Designing a minibinder against Cmr5

The target is the CRISPR type III-B/RAMP module-associated protein Cmr5 from Bacillales, or possibly one domain of it: MKLIQHHYAEKAYQHVMNAKTNEENFSNQYGQLCHRFASMILTNGLRLTITFFEAKSKKGNAYQQFVQDIKETLDIQGDWSASNRNYLIKSRQALSASVWLKRYAESILKVEQGAENVEDIQ

The starting binder has 64 residues: SDVSEETIKVEDYSVTLKRNGNKAELVISDRDGNEEEVMRLEGDLETKRIVLRLVAAEVAAELQ

Modelled complex:
């Protein structure tokens, strides 16, 4: 029996719980990325969203961890976007995963949507 | 006790949080007793209960 597909719920949980073990500043930033992920995909597409996070990544910061977590969740390696069909599949999977990331960010990390305008852009 | 179960019923299905010490898992069962392991959990009890409620809500949405 398989009533619903729980893969993304489990992966998002593992990643959010790992982020929670860090200091509050890190977990707050991670939670804000959880909230922004879906909207950035819808606005810029998955490829540009990942590229943006990679450009913001630094050793030990929330952007680096979030990109690593998303690539693991989506099984993204190499030139993962070479096929238009595969790119669309990964984009739908990313949006599905983003639902769980937002739920856990709000309920487990206690990070609310809207705080993203404050400090972590600059 | 180190062993506990909490269940949320959703129509003909049940979502159960099974805890044994530090180990925990969520399972979905139907009225015939067939089970599907959804995910393993860690963290404190409050966190596990949050996930139980979120999974039960998703089961309810899938059954519409």
């Amino acid at each position: 029996m398989k009533l619903i597909q729980h893969h993304y719920a489990e992966k998002a949980y593992q990643h959010v719980m790992n982020a929670k073990t860090n200091e509050e500043n890190f977990s707050n930033q991670y939670g804000q990325l959880c909230h922004r992920f879906a909207s950035m995909i819808l606005t810029n597409g998955l490829r540009l969203t990942i590229t943006f996070f990679e450009a913001k990544s630094k050793k030990g910061n929330a952007y680096q961890q979030f990109v690593q977590d998303i690539k693991e969740t989506l099984d993204i390696q190499g030139d993962w976007s070479a096929s238009n069909r595969n790119y669309l599949i990964k984009s739908r999977q990313a949006l599905s995963a983003s639902v769980w990331l937002k739920r856990y960010a709000e309920s487990i990390l206690k990070v609310e949507q809207g705080a993203e305008n404050v400090e972590d852009i600059q | 006790s180190d062993v506990s179960e909490e269940t949320i019923k959703v129509e003909d299905y049940s979502v159960t949080l099974k805890r044994n010490g530090n180990k925990a898992e969520l399972v979905i069962s139907d009225r015939d007793g067939n089970e599907e392991e959804v995910m393993r959990l860690e963290g404190d009890l409050e966190t596990k209960r949050i996930v139980l409620r979120l999974v039960a809500a998703e089961v309810a949405a899938e059954l519409q």

The site is mostly helical. One stretch of the target supplies His6, Ala9, Glu10, Tyr13 and Met17, another supplies Trp100, Arg103, Tyr104, Ser107 and Ile108, and the N-terminal loop adds Met1 to Leu3. The binder meets them mainly with its helix, its fourth strand and the loop before that strand. All structures and binding outcomes here are computed predictions, not measurements.

The first trial is Thr47His, and its predicted effect on binding is negative. Thr47, on the binder's helix, rests against target Tyr13, Met17 and Ile108. The larger imidazole may fit poorly in this setting, but the variant cannot be placed reliably, so that is an inference. The starting design remains the running best.

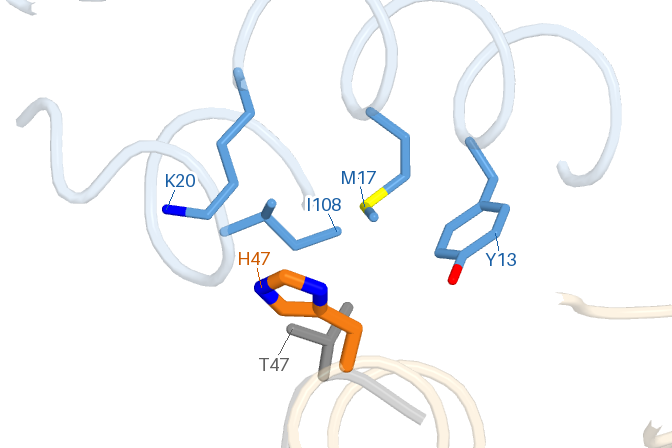
Thr47His beside target Tyr13, Met17, Lys20 and Ile108, with the old side chain gray, the new one orange and the target's residues blue. Only one of the repeated predictions is pictured each time, with dashes for its possible hydrogen bonds; the text follows the consensus of the predictions, so the two can differ.

Met39Ala is predicted to make the binder bind worse. From the fourth strand, Met39 lies across target Ala9, Glu10 and Tyr13. A methyl group probably cannot cover that surface, and no dependable bound arrangement emerges. Methionine stays.

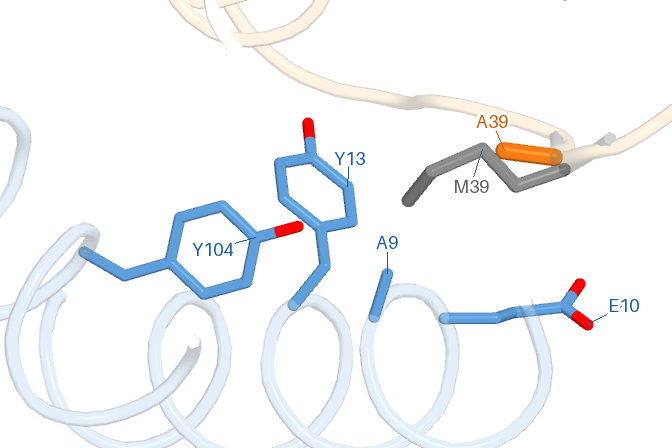
Met39Ala, laid onto the earlier design's pose, with target Ala9, Glu10, Tyr13 and Tyr104.

With Ser29Ile and Val55Met together, the modelled binder outperforms the running best. On the third strand, Ser29 grazes target Met1, while Ile29 makes no lasting contact. On the helix, Val55 only just reaches target Trp100, whereas Met55 settles against both Trp100 and His6. A long, flexible side chain meeting aromatic rings is the likelier explanation, though neither swap is tested alone. Both carry forward.

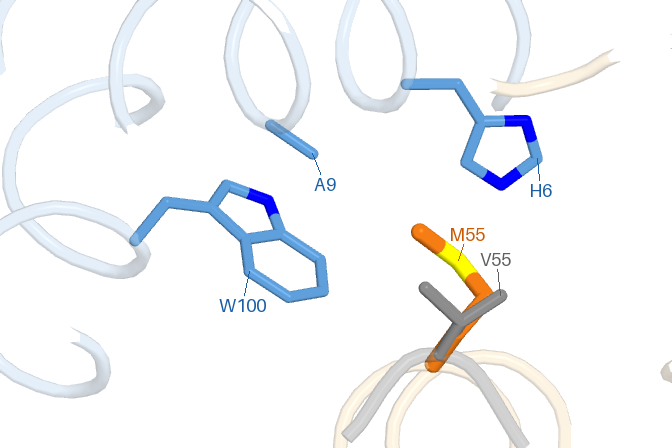
Val55Met with target His6, Ala9 and Trp100.

There is reason to expect that Val38Thr makes binding much weaker. Val38, in the loop before the fourth strand, leans on target His6. Threonine is about the same size but trades a methyl for a hydroxyl, which may be costly to shield from water. The variant's placement is uncertain, and the swap is dropped.

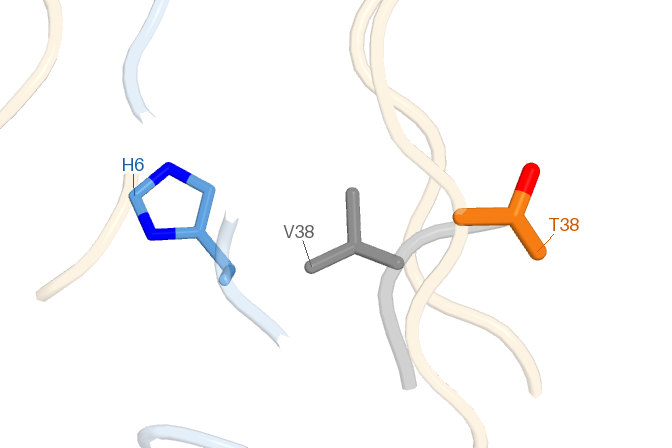
Val38Thr with target His6.

With Val51Leu and Glu62Thr, both on the helix, predicted binding deteriorates sharply. Val51 touches target Tyr13, and Glu62 lies against target Lys2. Leucine might crowd the tyrosine, and threonine might fall short of the lysine, but there is no trustworthy complex to check either idea against. Neither is kept.

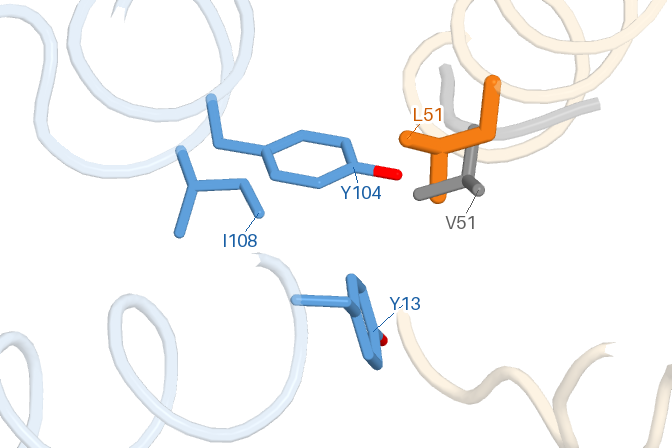
Val51Leu with target Tyr13, Tyr104 and Ile108.

The model suggests that Arg40His with Glu58Tyr hinders recognition of the target. Arg40, on the fourth strand, only brushes target Glu10 and Tyr13. Glu58, on the helix, sits against target Trp100 and forms a salt bridge with Arg103. Tyrosine cannot supply that charge, a plausible reason the pair finds no clear docking position. Both are set aside.

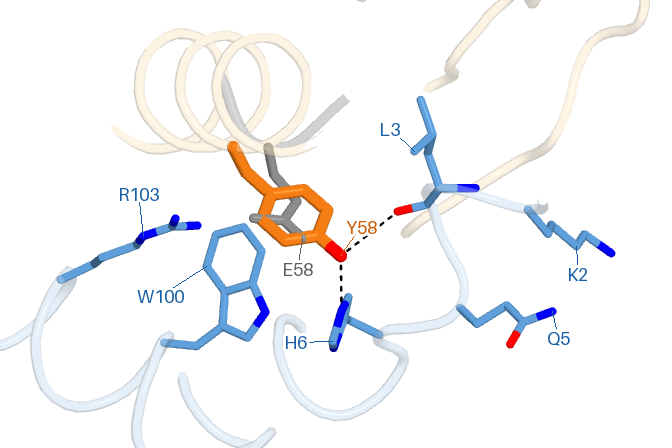
Glu58Tyr with target residues including His6, Trp100 and Arg103.

The computed effect of Glu62Gln is positive. This helix position moves its contact from target Lys2 to Leu3, and the binder's own Tyr13 picks up target Met1. A neutral amide probably sits more comfortably beside leucine than a carboxylate does. Gln62 joins the running best.

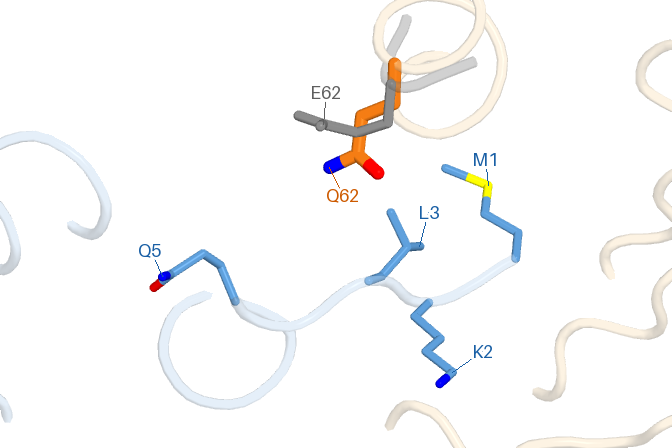
Glu62Gln with target Met1, Lys2, Leu3 and Gln5.

Val3Glu, Ile50Ala and Gln62Glu together are expected to make the binder bind far worse. Val3, on the first strand, has no stable contact to lose. Ile50, on the helix, touches target Ser107, which alanine may not reach, and Glu62 undoes the preceding gain. The bound geometry is unresolved, the blame cannot be divided, and all three are discarded.

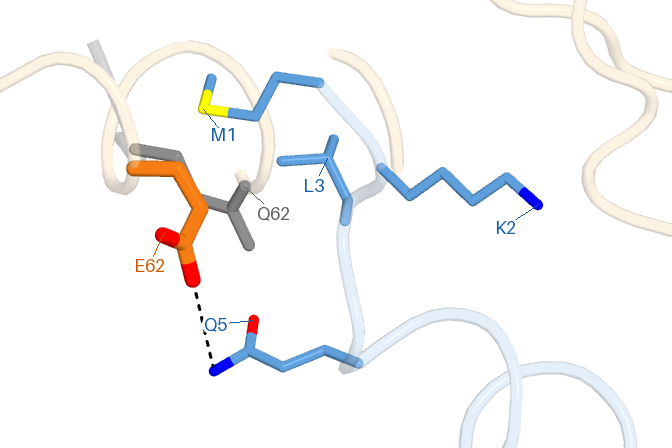
Gln62Glu with target Met1, Lys2, Leu3 and Gln5.

Carrying Arg40His and Val51Ala, the binder is predicted to underperform the running best. His40 makes a backbone hydrogen bond to target Glu10, Ala51 still touches target Tyr13, and binder Ile50 gains target Ile108. Those contacts do not explain the loss, although alanine may fill the space by the tyrosine less well than valine. The pair is dropped.

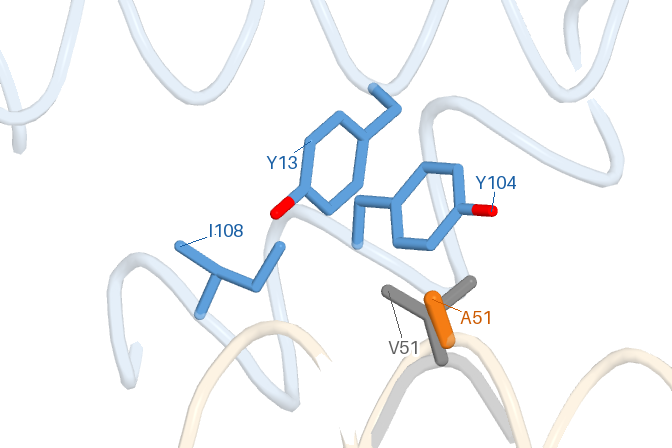
Val51Ala with target Tyr13, Tyr104 and Ile108.

Arg31Glu, Val51Ala and Gln62Glu can be expected to make binding much weaker. Loop position 31 has no persistent contact with either side chain, Ala51 keeps target Tyr13, and Glu62 lets go of target Leu3. Thinner packing and the lost leucine contact may add up. The running best is unchanged.

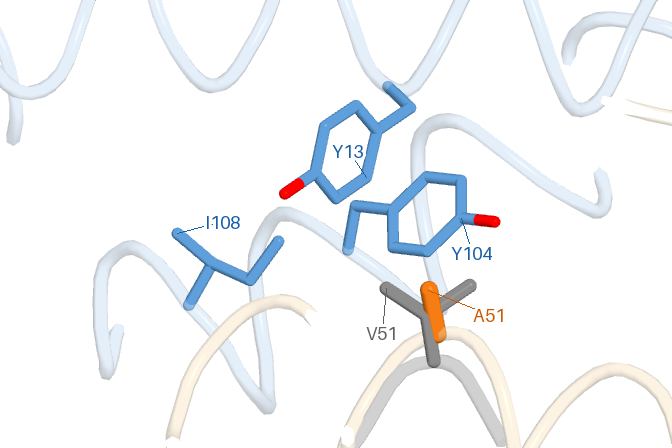
Val51Ala beside target Tyr13, Tyr104 and Ile108.

With Thr47His and Ala61Arg, predicted binding improves. His47 gives up target Tyr13, keeps Met17 and Ile108, and reaches Lys20, while binder Ile50 also gains target Ile108. Further along the helix, Arg61 replaces an uninvolved alanine and puts a positive charge near target Arg103, which would ordinarily be unfavorable. Thr47His alone does worse in the starting design, so its value may depend on Arg61 or the swaps accepted since; the contacts do not settle this. Both carry forward.

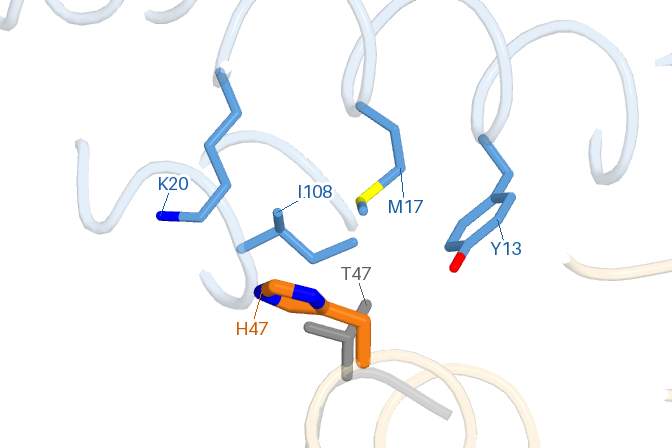
Thr47His with target Tyr13, Met17, Lys20 and Ile108.

The predicted effect of Met39Glu with Leu54Asp is strongly negative. Met39 covers target Ala9, Glu10 and Tyr13, and Leu54, on the helix, lies against target Arg103 and Tyr104. The variant has no reliable placement, plausibly because two nonpolar contacts become carboxylates, one beside the target's acidic Glu10. Neither is retained.

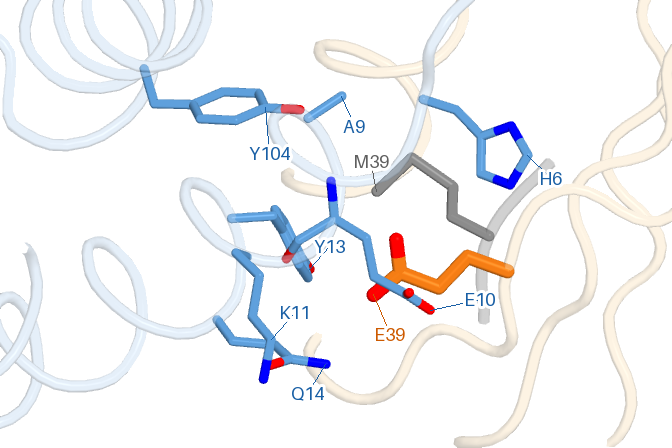
Met39Glu, laid onto the earlier design's pose, with target residues including Ala9, Glu10 and Tyr13.

Ile28Val, Arg40His and Lys48Ile make the binder bind better in the model. On the third strand, position 28 exchanges packing against target Ile4 for a glancing touch on His6. Position 40 has a backbone hydrogen bond to target Glu10 before and after, and helix position 48 merely skims target Tyr13 either way. Elsewhere, binder Val51 gains target Tyr104, while Val38 loses target His6 and Met39 loses target Tyr13. This looks like a small reseating of the binder, for which no single swap can take credit. All three are kept.

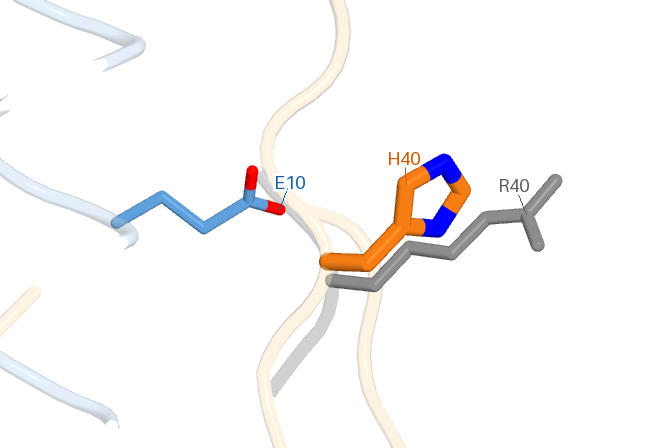
Arg40His with target Glu10.

With Arg19Leu and Leu54Asn, the modelled binder falls far below the running best and cannot be docked with confidence. Arg19, on the second strand, has no regular partner on the target. Suspicion therefore falls on putting a polar amide where leucine meets target Arg103 and Tyr104. Both swaps are dropped.

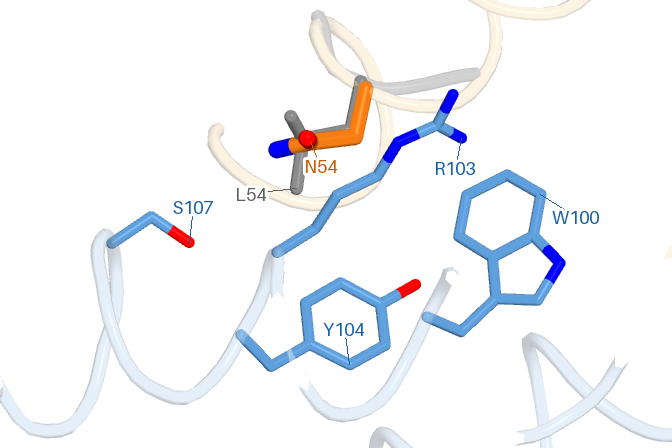
Leu54Asn with target Trp100, Arg103, Tyr104 and Ser107.

There is reason to expect much weaker binding from Gly43Gln with Leu54Gly. Gly43 sits in a loop, lightly touching target Tyr13 and Met17, and glutamine could strain that turn. Glycine at 54 removes the side chain facing target Arg103 and Tyr104 and may loosen the helix. With no credible complex, either remains possible, and neither swap is kept.

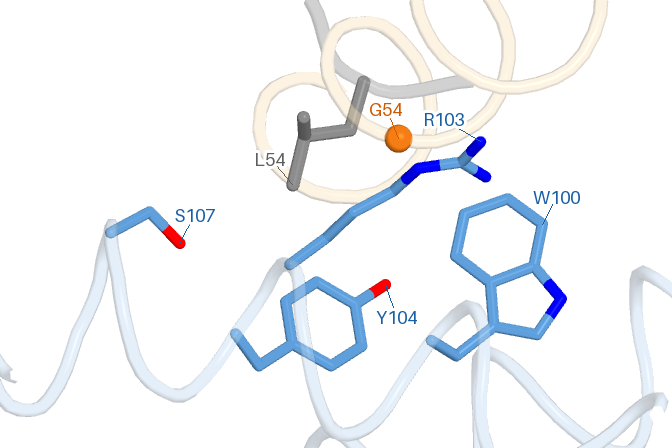
Leu54Gly with target Trp100, Arg103, Tyr104 and Ser107.

With Glu42Leu and Gln62Phe, computed binding deteriorates greatly. Position 42, on the fourth strand, keeps its backbone hydrogen bond to target Tyr13, Phe62 touches target Leu3 as glutamine does, and binder Glu37 gains a hydrogen bond to target His6. Nothing in these contacts accounts for the drop. The running best stands.

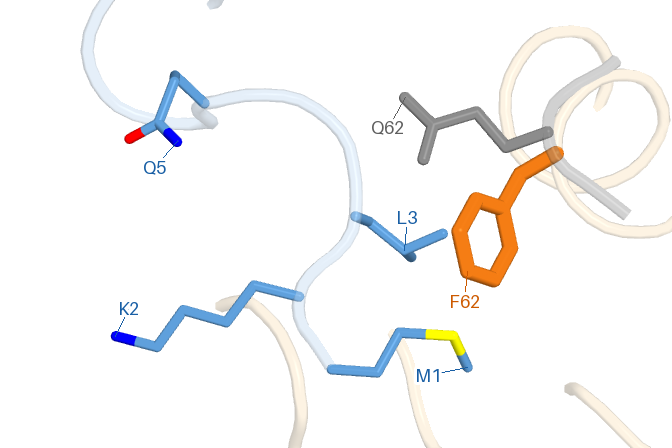
Gln62Phe with target Met1, Lys2, Leu3 and Gln5.

The model suggests that Glu36Leu with Glu58Leu severely hinders recognition. In the running best, loop residue Glu36 lies against target Lys2 and His6 and hydrogen bonds to the backbone of Leu3, while Glu58 touches target Trp100 and pairs with Arg103. Leucine can make neither polar interaction, which probably explains why no convincing complex appears. Both glutamates stay.

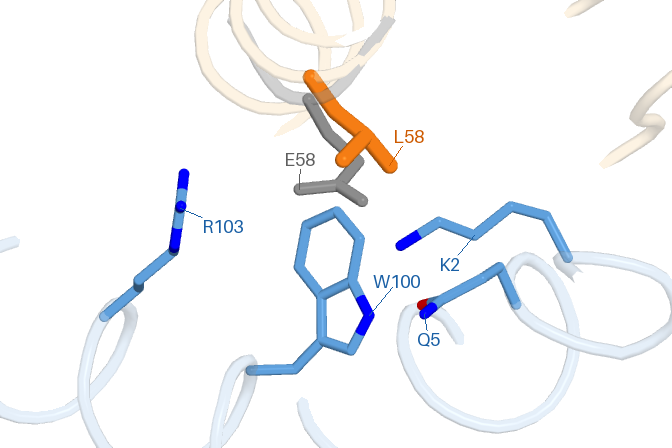
Glu58Leu with target Lys2, Gln5, Trp100 and Arg103.

The best design overall carries Ile28Val, Ser29Ile, Arg40His, Thr47His, Lys48Ile, Val55Met, Ala61Arg and Glu62Gln. It is predicted to bind far better than the start, and its interface is modelled with confidence.

Its sequence is: SDVSEETIKVEDYSVTLKRNGNKAELVVIDRDGNEEEVMHLEGDLEHIRIVLRLMAAEVARQLQ

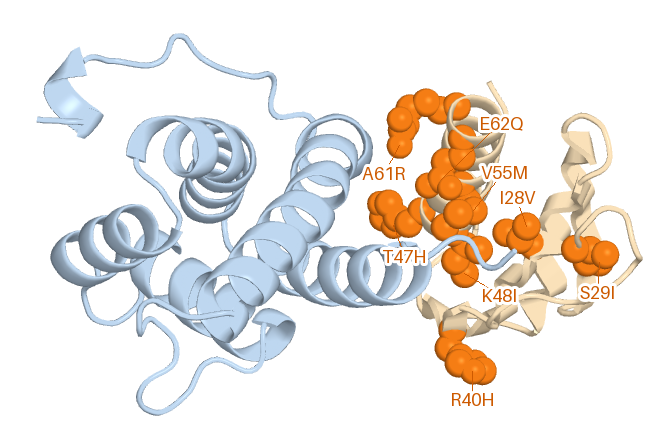
The whole final complex, with the target pale blue, the binder pale orange and side chains that differ from the start as orange spheres.

The predictions favor a nonpolar center on the binder: Met39 over target Ala9 and Glu10, Leu41 and Val51 at target Tyr13, Ile50 at target Ser107 and Ile108, Leu54 at target Arg103 and Tyr104, and Met55 reaching target Trp100. Around it they favor specific polar residues: Glu58 paired with target Arg103, Glu36 and Glu37 engaging the target's N-terminal loop, and neutral Gln62 beside target Leu3. Positions 40 and 42 contribute backbone hydrogen bonds, and His47 fits by target Met17 and Lys20, though it succeeds only in company with other swaps.

The predictions argue against shortening Met39, putting threonine at 38 or returning to glutamate at 62. Every variant that resizes Val51, replaces Leu54 with something small or polar, or removes the charge at 58 also fares worse, although those swaps always come with others. Extra hydrophobicity is no general remedy: the favored designs keep snug nonpolar packing in the middle and preserve the hydrogen bonds and salt bridges around it.